Mutating an antibody against ferrous iron transport protein A

The target is ferrous iron transport protein A from a Gammaproteobacteria bacterium.

Target sequence (residues written without a prefix): MKHAHKKMTDLSRLGTGETAHITGIHAPDDIRQRLQAMGLRTGREARVIRRTRLGPMQIRIGSVDLIMRRRDAARVAIVTAQ

Starting antibody Fv (heavy chain H: and light chain L:, each numbered sequentially): VH: EVQLQESGAELMKPGASVKISCKATGYTFTKYFMEWIKQRPGHSLEWIGEIYPEDGDAYYNEKVKGKVTFTADASSNTAYMQLSSLTSEDSAVYYCARTGRGDDYWGQGTTLTVSS VL: DIELTQSPATLSVTPGDSVSLSCRASQSVGLLLHWYQQKSHESPRLLIKYISNLESGIPSRFSGSGSGTDFTLSINSVETEDFGVYFCQQRLSEPHTFGGGTKLDIK

Co-folded model of the target and the binder:
């Protein structure tokens, strides 16, 4: 495996059924701490379960599903397998 | 390989409607947002909004509310933007783009001229 | 809407000069700040995403830096192919917004 270049993106750009690893949260301290308390931590795998029309995203981390606004998902940096 | 091919230039009268197309090739059309961007001559880029083709989930810039409608046809891998009640302020180049995930891809732009 | 203010509006340089282009956001955009180049009669071309990640095929003389609300695109030793307009973009909050652009002209 030579020079696999992971491209950084954010959680708001994943489609339904896709997975990614969280690499960070880029928000002011109060927002970052709230997102981290919900389970959004570096190294965790996130999976998009559902995207709703004009609405929030349903994200699975471990055995827990979260409902997130797109703006909050945009603050979650990720890398994808593919 | 990935290509976004837009429909040709349009010359329209005020009050009319126009539908601009963006045909996608080289990737799974339904699994990526398609964005639309406006650029009037001598002005910056203006994000109009986006559509997720699989389910038609669309988000519009408030500035274009009631002016613009996005659709997507999975059978032809084509996204559409319809503009209604055209005015001279709608004269611009309109781009479709697939951005924000993986490499960036942009259409060549569609020039719309609304002549009073 | 998050407003992006770019300065200067125009920058006139000789090939070989090094330059810095400024983008200031009306509120923090985290890492969701991107840079585009647009040449006359062409579609925009992504140069840098997430402040500092150079896009595939973009020469290493381009770099990005900054945080929070203040961001910089740097071009080390400008080449003739670099003349055009440069836009910053935020993608944190819808509507995604672009700055007004900086035109890089030959002196």
């Amino acid at each position: 495996m030579k020079h696999a270049h992971k491209k950084m993106t954010d959680l708001s750009r994943l489609g339904t059924g896709e997975t990614a690893h969280i690499t960070g949260i880029h928000a002011p301290d109060d927002i970052r701490q709230r997102l981290q308390a919900m389970g959004l931590r570096t190294g965790r795998e996130a999976r998009v379960i559902r995207r709703t029309r004009l609405g929030p995203m349903q994200i699975r981390i471990g055995s827990v599903d979260l409902i997130m606004r797109r703006r909050d998902a945009a603050r979650v940096a990720i890398v994808t397998a593919q | 390989e990935v290509q976004l091919q837009e429909s040709g230039a349009e010359l329209m009268k005020p009050g009319a409607s126009v539908k601009i197309s963006c045909k996608a090739t080289g990737y799974t059309f339904t699994k990526y947002f398609m964005e639309w961007i406006k650029q009037r001559p001598g002005h910056s880029l203006e994000w109009i909004g986006e559509i997720y083709p699989e389910d038609g989930d669309a988000y519009y810039n408030e500035k274009v509310k009631g002016k613009v409608t996005f659709t997507a046809d999975a059978s032809s891998n084509t996204a559409y933007m319809q503009l209604s009640s055209l005015t001279s302020e709608d004269s611009a180049v309109y781009y479709c783009a697939r951005t924000g995930r993986g490499d960036d891809y942009w259409g060549q732009g569609t020039t719309l001229t609304v002549s009073s | 809407d998050i407003e992006l203010t770019q300065s200067p509006a125009t920058l006139s340089v000789t090939p070989g000069d090094s330059v810095s282009l400024s983008c200031r956001a009306s509120q923090s955009v985290g890492l969701l700040l991107h840079w585009y180049q647009q040449k006359s009669h062409e579609s925009p071309r992504l140069l840098i995403k997430y402040i500092s990640n150079l896009e595939s095929g973009i020469p290493s003389r381009f770099s990005g830096s900054g945080s929070g609300t203040d961001f910089t695109l740097s071009i080390n030793s400008v080449e003739t192919e670099d003349f055009g307009v440069y836009f910053c973009q935020q993608r944190l909050s819808e509507p995604h917004t672009f700055g007004g652009g900086t035109k890089l002209d030959i002196k």

All structures and effects on binding here are computed, not measured, and reflect how a structure prediction model judges the interface.

The first mutant, L:G30->N, is predicted to weaken binding. In the parent, this CDR-L1 glycine only grazes the target's H26, and with asparagine the model cannot place the antibody reliably. Glycine may allow a backbone shape or a close approach that a side chain hinders, but so faint a contact does not settle the cause.

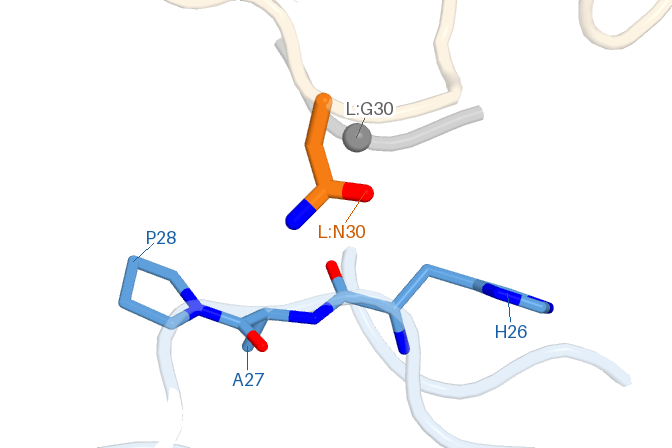
L:G30->N near target H26, A27 and P28, with the old side chain in gray, the new one in orange and target residues in blue. Throughout, dashed lines are the polar contacts of just the one model drawn; the text counts only contacts that most of the models share.

L:Y50->E, in CDR-L2, ranks worse than the parent. The tyrosine rests against M8 and T9 and hydrogen bonds to D10, including its backbone. The mutant has no dependable pose. Glutamate gives up the ring and would bring a negative charge close to D10, and either could be costly.

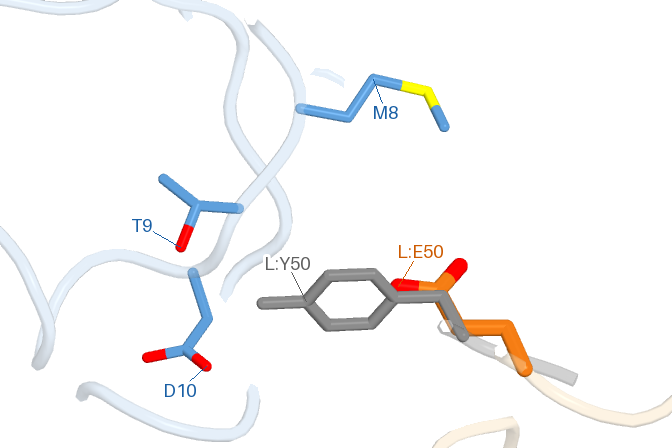
L:Y50->E with target M8, T9 and D10.

With H:R101->Y and L:Y50->N together, predicted affinity falls. The CDR-H3 arginine lies against R13 and forms a salt bridge with E18, which tyrosine cannot do. Asparagine at L:50 is neutral, but lacks the ring and reach of the original. The docking becomes uncertain and the two effects cannot be separated, though both replacements of L:Y50 remove an aromatic surface that probably matters.

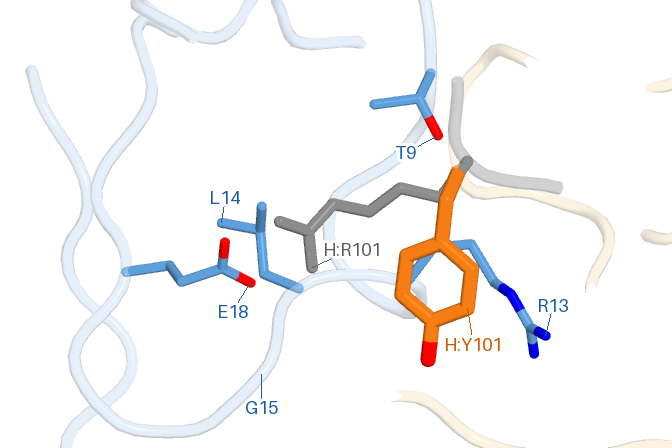
H:R101->Y laid onto the parent's pose, with target T9, R13, L14, G15 and E18.

The combination of H:D55->P and L:N53->Y ranks far better. The old CDR-L2 asparagine only brushed M8, whereas tyrosine lies against both H5 and M8. In CDR-H2, the aspartate had a marginal contact with R53, and proline has no lasting contact at all. Nearby, H:D57 leaves R53, while H:K31 gains a salt bridge to E18, H:Y52 hydrogen bonds to the T16 backbone and H:Y59 meets G55. The new ring is an appealing explanation, but proline could also help by shaping its loop. Both mutations pass into the new parent.

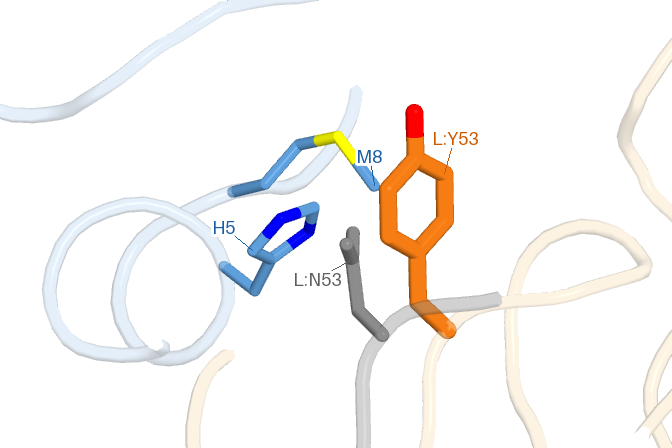
L:N53->Y with target H5 and M8.

Pairing H:G100->P with L:Y53->V is predicted to weaken binding sharply. The CDR-H3 glycine hydrogen bonds to T9 through its backbone. Proline restricts the backbone and has no amide hydrogen to donate, while valine is probably too short to cover H5 and M8 as tyrosine does. Either could be why the model finds no convincing arrangement.

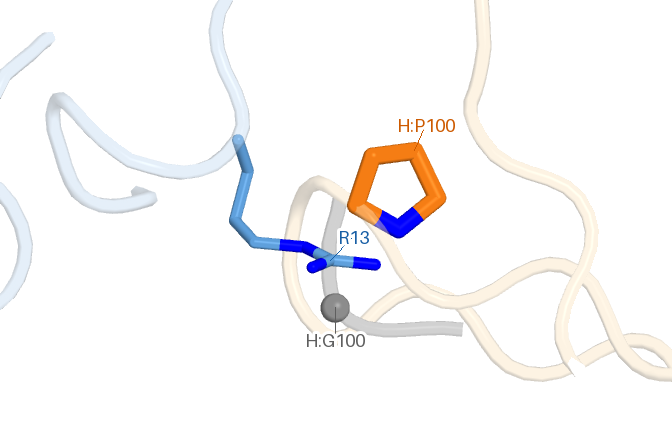
H:G100->P superimposed on the parent's pose, with target R13.

A mutant carrying H:Y59->T and L:R91->Y scores far below the parent. H:Y59 in CDR-H2 touches G55 and R70, a span that threonine would struggle to match. L:R91 in CDR-L3 sits near the like-charged R13, so replacing it might be expected to relieve repulsion. Any such benefit is hidden in this pair, which yields no trustworthy pose.

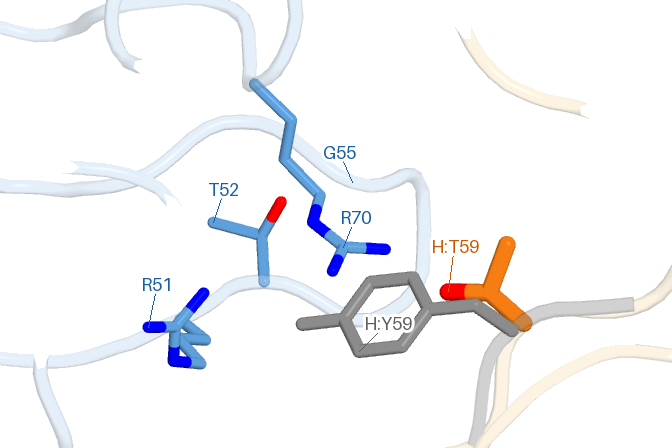
H:Y59->T overlaid on the parent's pose, with target R51, T52, G55 and R70.

Predicted affinity drops steeply with H:G102->F and L:L92->F. The CDR-H3 glycine makes only glancing contact with K6, and the CDR-L3 leucine nestles against R71 and R75. Two added rings may crowd the interface or distort the loops, but the modelled complex is too uncertain to show whether either does.

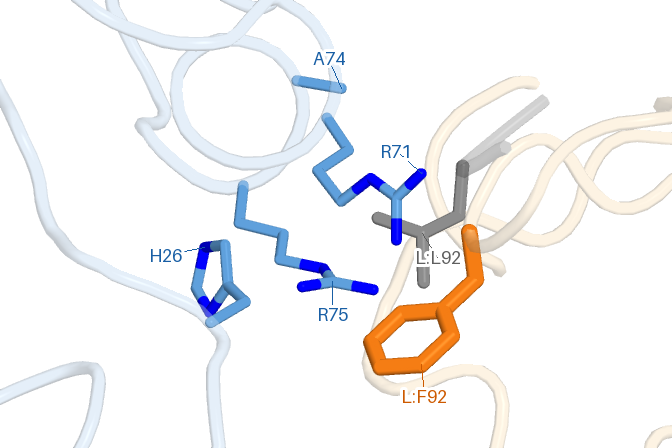
L:L92->F with target H26, R71, A74 and R75.

H:F33->D with L:R91->D ranks far worse. On charge alone, both aspartates might suit the neighborhood of R13. However, the first removes the CDR-H1 ring that lies against R13 and R51, and the antibody no longer docks reliably. Lost packing may outweigh any attraction. L:R91 could also have a structural role, though both of its replacements come with another mutation that could explain the loss.

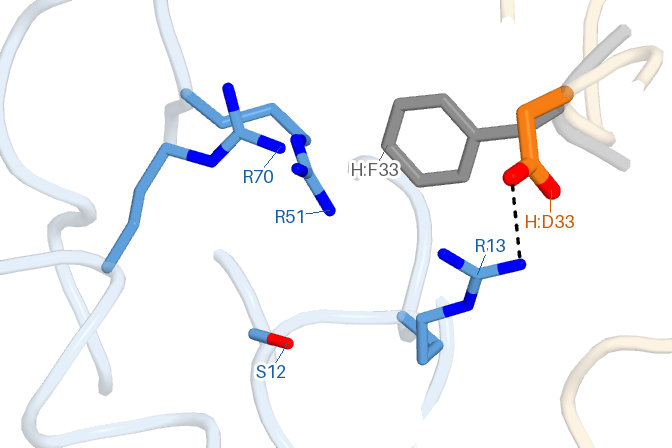
H:F33->D with target S12, R13, R51 and R70.

The single mutation L:L92->E scores below the parent. Glutamate forms a salt bridge with R75, but leucine's packing against R71 and R75 disappears. R71 also loses a hydrogen bond from L:Q27 and its contact with L:S93. Arginine has a hydrocarbon stem as well as a charged tip, and a leucine fitted against those stems seems to be worth more here than an ion pair.

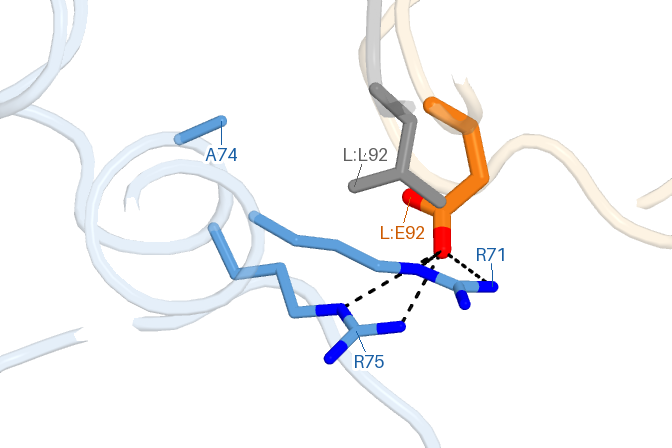
L:L92->E with target R71, A74 and R75.

One position along, L:S93->D is predicted to strengthen binding. Serine simply touched R71, and aspartate makes a salt bridge with it while L:L92 is retained. At the target's N-terminus, L:K49 gains contact with A4, and L:Y53 with K2 and A4, although the H:K31 bridge to E18 and the H:Y52 bond to T16 drop out. The acid probably helps because it adds an ion pair without sacrificing a large side chain. This mutant becomes the parent.

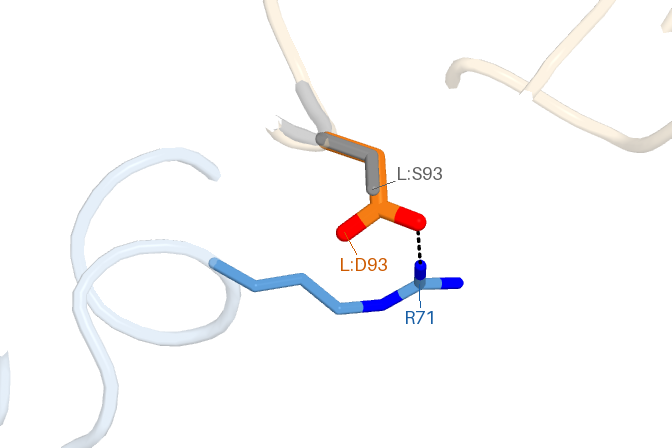
L:S93->D with target R71.

Shortening a CDR-H2 acid with H:E50->D lowers predicted affinity. Glutamate forms salt bridges with both R13 and R70. Aspartate pairs with R53 instead, and the pose shifts: H:F33 trades R13 for R53, and H:Y59 loses R70. A new bridge from H:E35 to R13 does not make up the difference. The charge is unchanged, so glutamate's extra reach appears to be what counts.

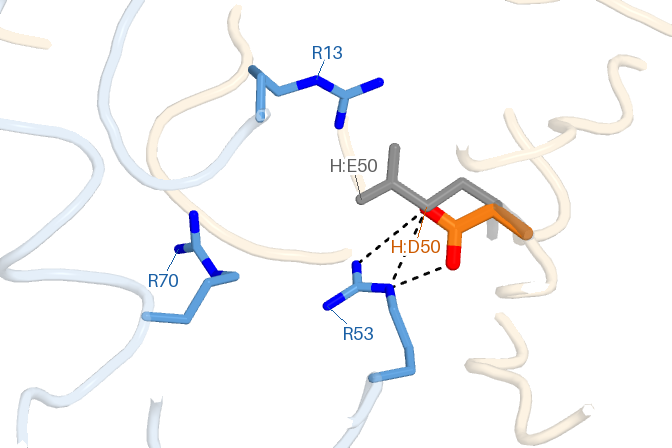
H:E50->D with target R13, R53 and R70.

H:F33->Y together with H:Y52->I ranks below the parent. Tyrosine at H:33 keeps the contacts with R13 and R51 and adds a hydrogen bond to R51. At H:52 in CDR-H2, the old tyrosine lay against G15, and isoleucine makes no consistent contact. That disengagement is a plausible cause, but neither mutation is tested alone.

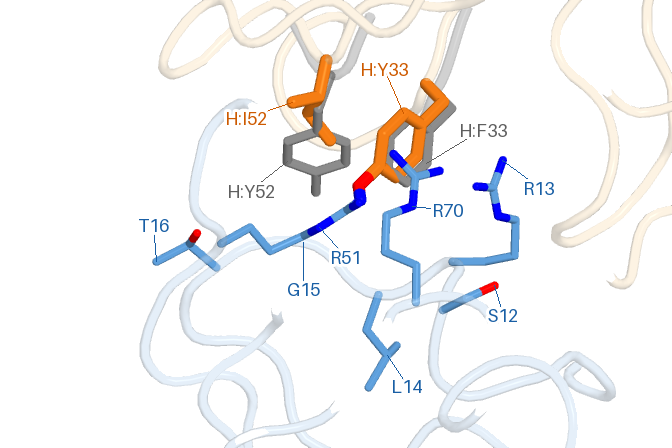
H:F33->Y and H:Y52->I with target R13, G15, T16 and R51 among the surrounding residues.

On its own, H:F33->I is predicted to weaken binding greatly. Isoleucine still touches R13 but loses R51. H:Y52 picks up R51, and H:E35 and the H:T99 backbone engage R13, while the light chain loses contacts with K2 and A4. Hydrophobicity alone is evidently not enough. A flat aromatic face, which can lie against arginine side chains, seems to suit this spot better than a branched one.

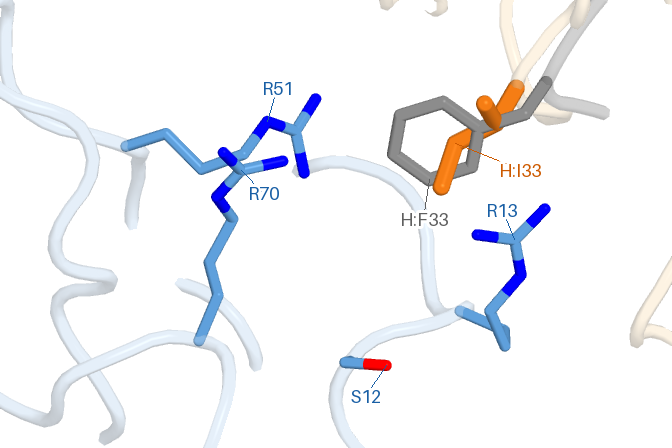
H:F33->I with target S12, R13, R51 and R70.

The mutant with H:R101->L and L:S52->N scores far below the parent. Here the arginine touches T9 and bridges to E18, while the CDR-L2 serine only skims K2. No reliable pose emerges. Leucine, like the earlier tyrosine, cannot pair with E18, which makes the missing charge a reasonable suspect, although a second mutation is present both times.

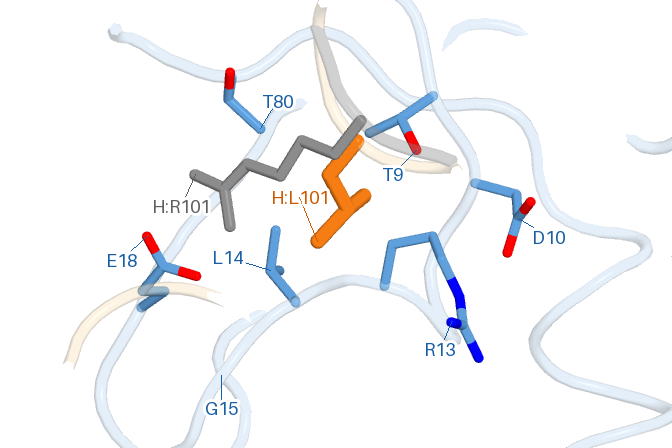
H:R101->L placed on the parent's pose, with target T9, R13 and E18 among the surrounding residues.

With H:Y52->E and L:L31->F, predicted affinity rises. Glutamate exchanges the tyrosine's contact with G15 for hydrogen bonds to T16, including its backbone, and a salt bridge with R51. Unlike isoleucine at this position, it offers the polar groups those neighbors can use. In CDR-L1, leucine touched only H26, whereas phenylalanine also reaches M8, R75 and A77. L:Y50 gains a hydrogen bond to T9 and packing with D10, while L:K49 and L:Y53 give up their contacts with K2 and A4. Either mutation or both could be responsible, and both are kept.

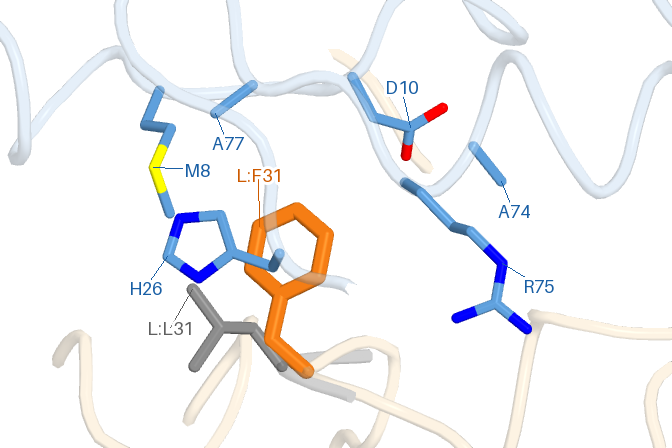
L:L31->F with target M8, D10, H26, A74, R75 and A77.

That mutant is the best design overall. It carries H:Y52->E, H:D55->P, L:L31->F, L:N53->Y and L:S93->D, has a confidently predicted interface and ranks far better than the starting antibody.

Final sequence: VH: EVQLQESGAELMKPGASVKISCKATGYTFTKYFMEWIKQRPGHSLEWIGEIEPEPGDAYYNEKVKGKVTFTADASSNTAYMQLSSLTSEDSAVYYCARTGRGDDYWGQGTTLTVSS VL: DIELTQSPATLSVTPGDSVSLSCRASQSVGFLLHWYQQKSHESPRLLIKYISYLESGIPSRFSGSGSGTDFTLSINSVETEDFGVYFCQQRLDEPHTFGGGTKLDIK

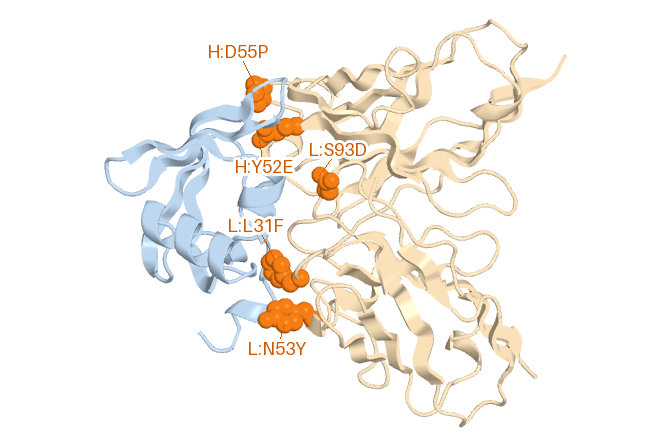
The final complex, with the target in pale blue, the antibody in pale orange and the side chains that differ from the start as orange spheres.

The predictions favor a binder that meets this target's arginines with a mixture of acids and packing side chains. H:E50 needs its length to reach R13 and R70, and L:D93 pairs with R71. The final model also has H:E52 at R51 and T16, and L:E94 at R70. Alongside those charges, the preferred residues are an aromatic at H:33, against R13 and R51, and leucine at L:92, against R71 and R75.

The stretch from H5 to D10 appears to want rings: L:Y50 for packing and hydrogen bonds, L:Y53 over H5 and M8, and L:F31 between M8 and the H26, R75 and A77 surface. The target's E18 is met by the positive charges of H:R101 and H:K31. Those positions, like H:Y59 and the backbone contact of H:G100, look worth keeping, though only L:Y50 among them is tested alone.

The predictions argue against trading good packing for a salt bridge, shortening the acid at H:50, and removing the rings at H:33 or L:50. They also suggest caution with the loop glycines at L:30, H:100 and H:102, even where these hardly touch the target.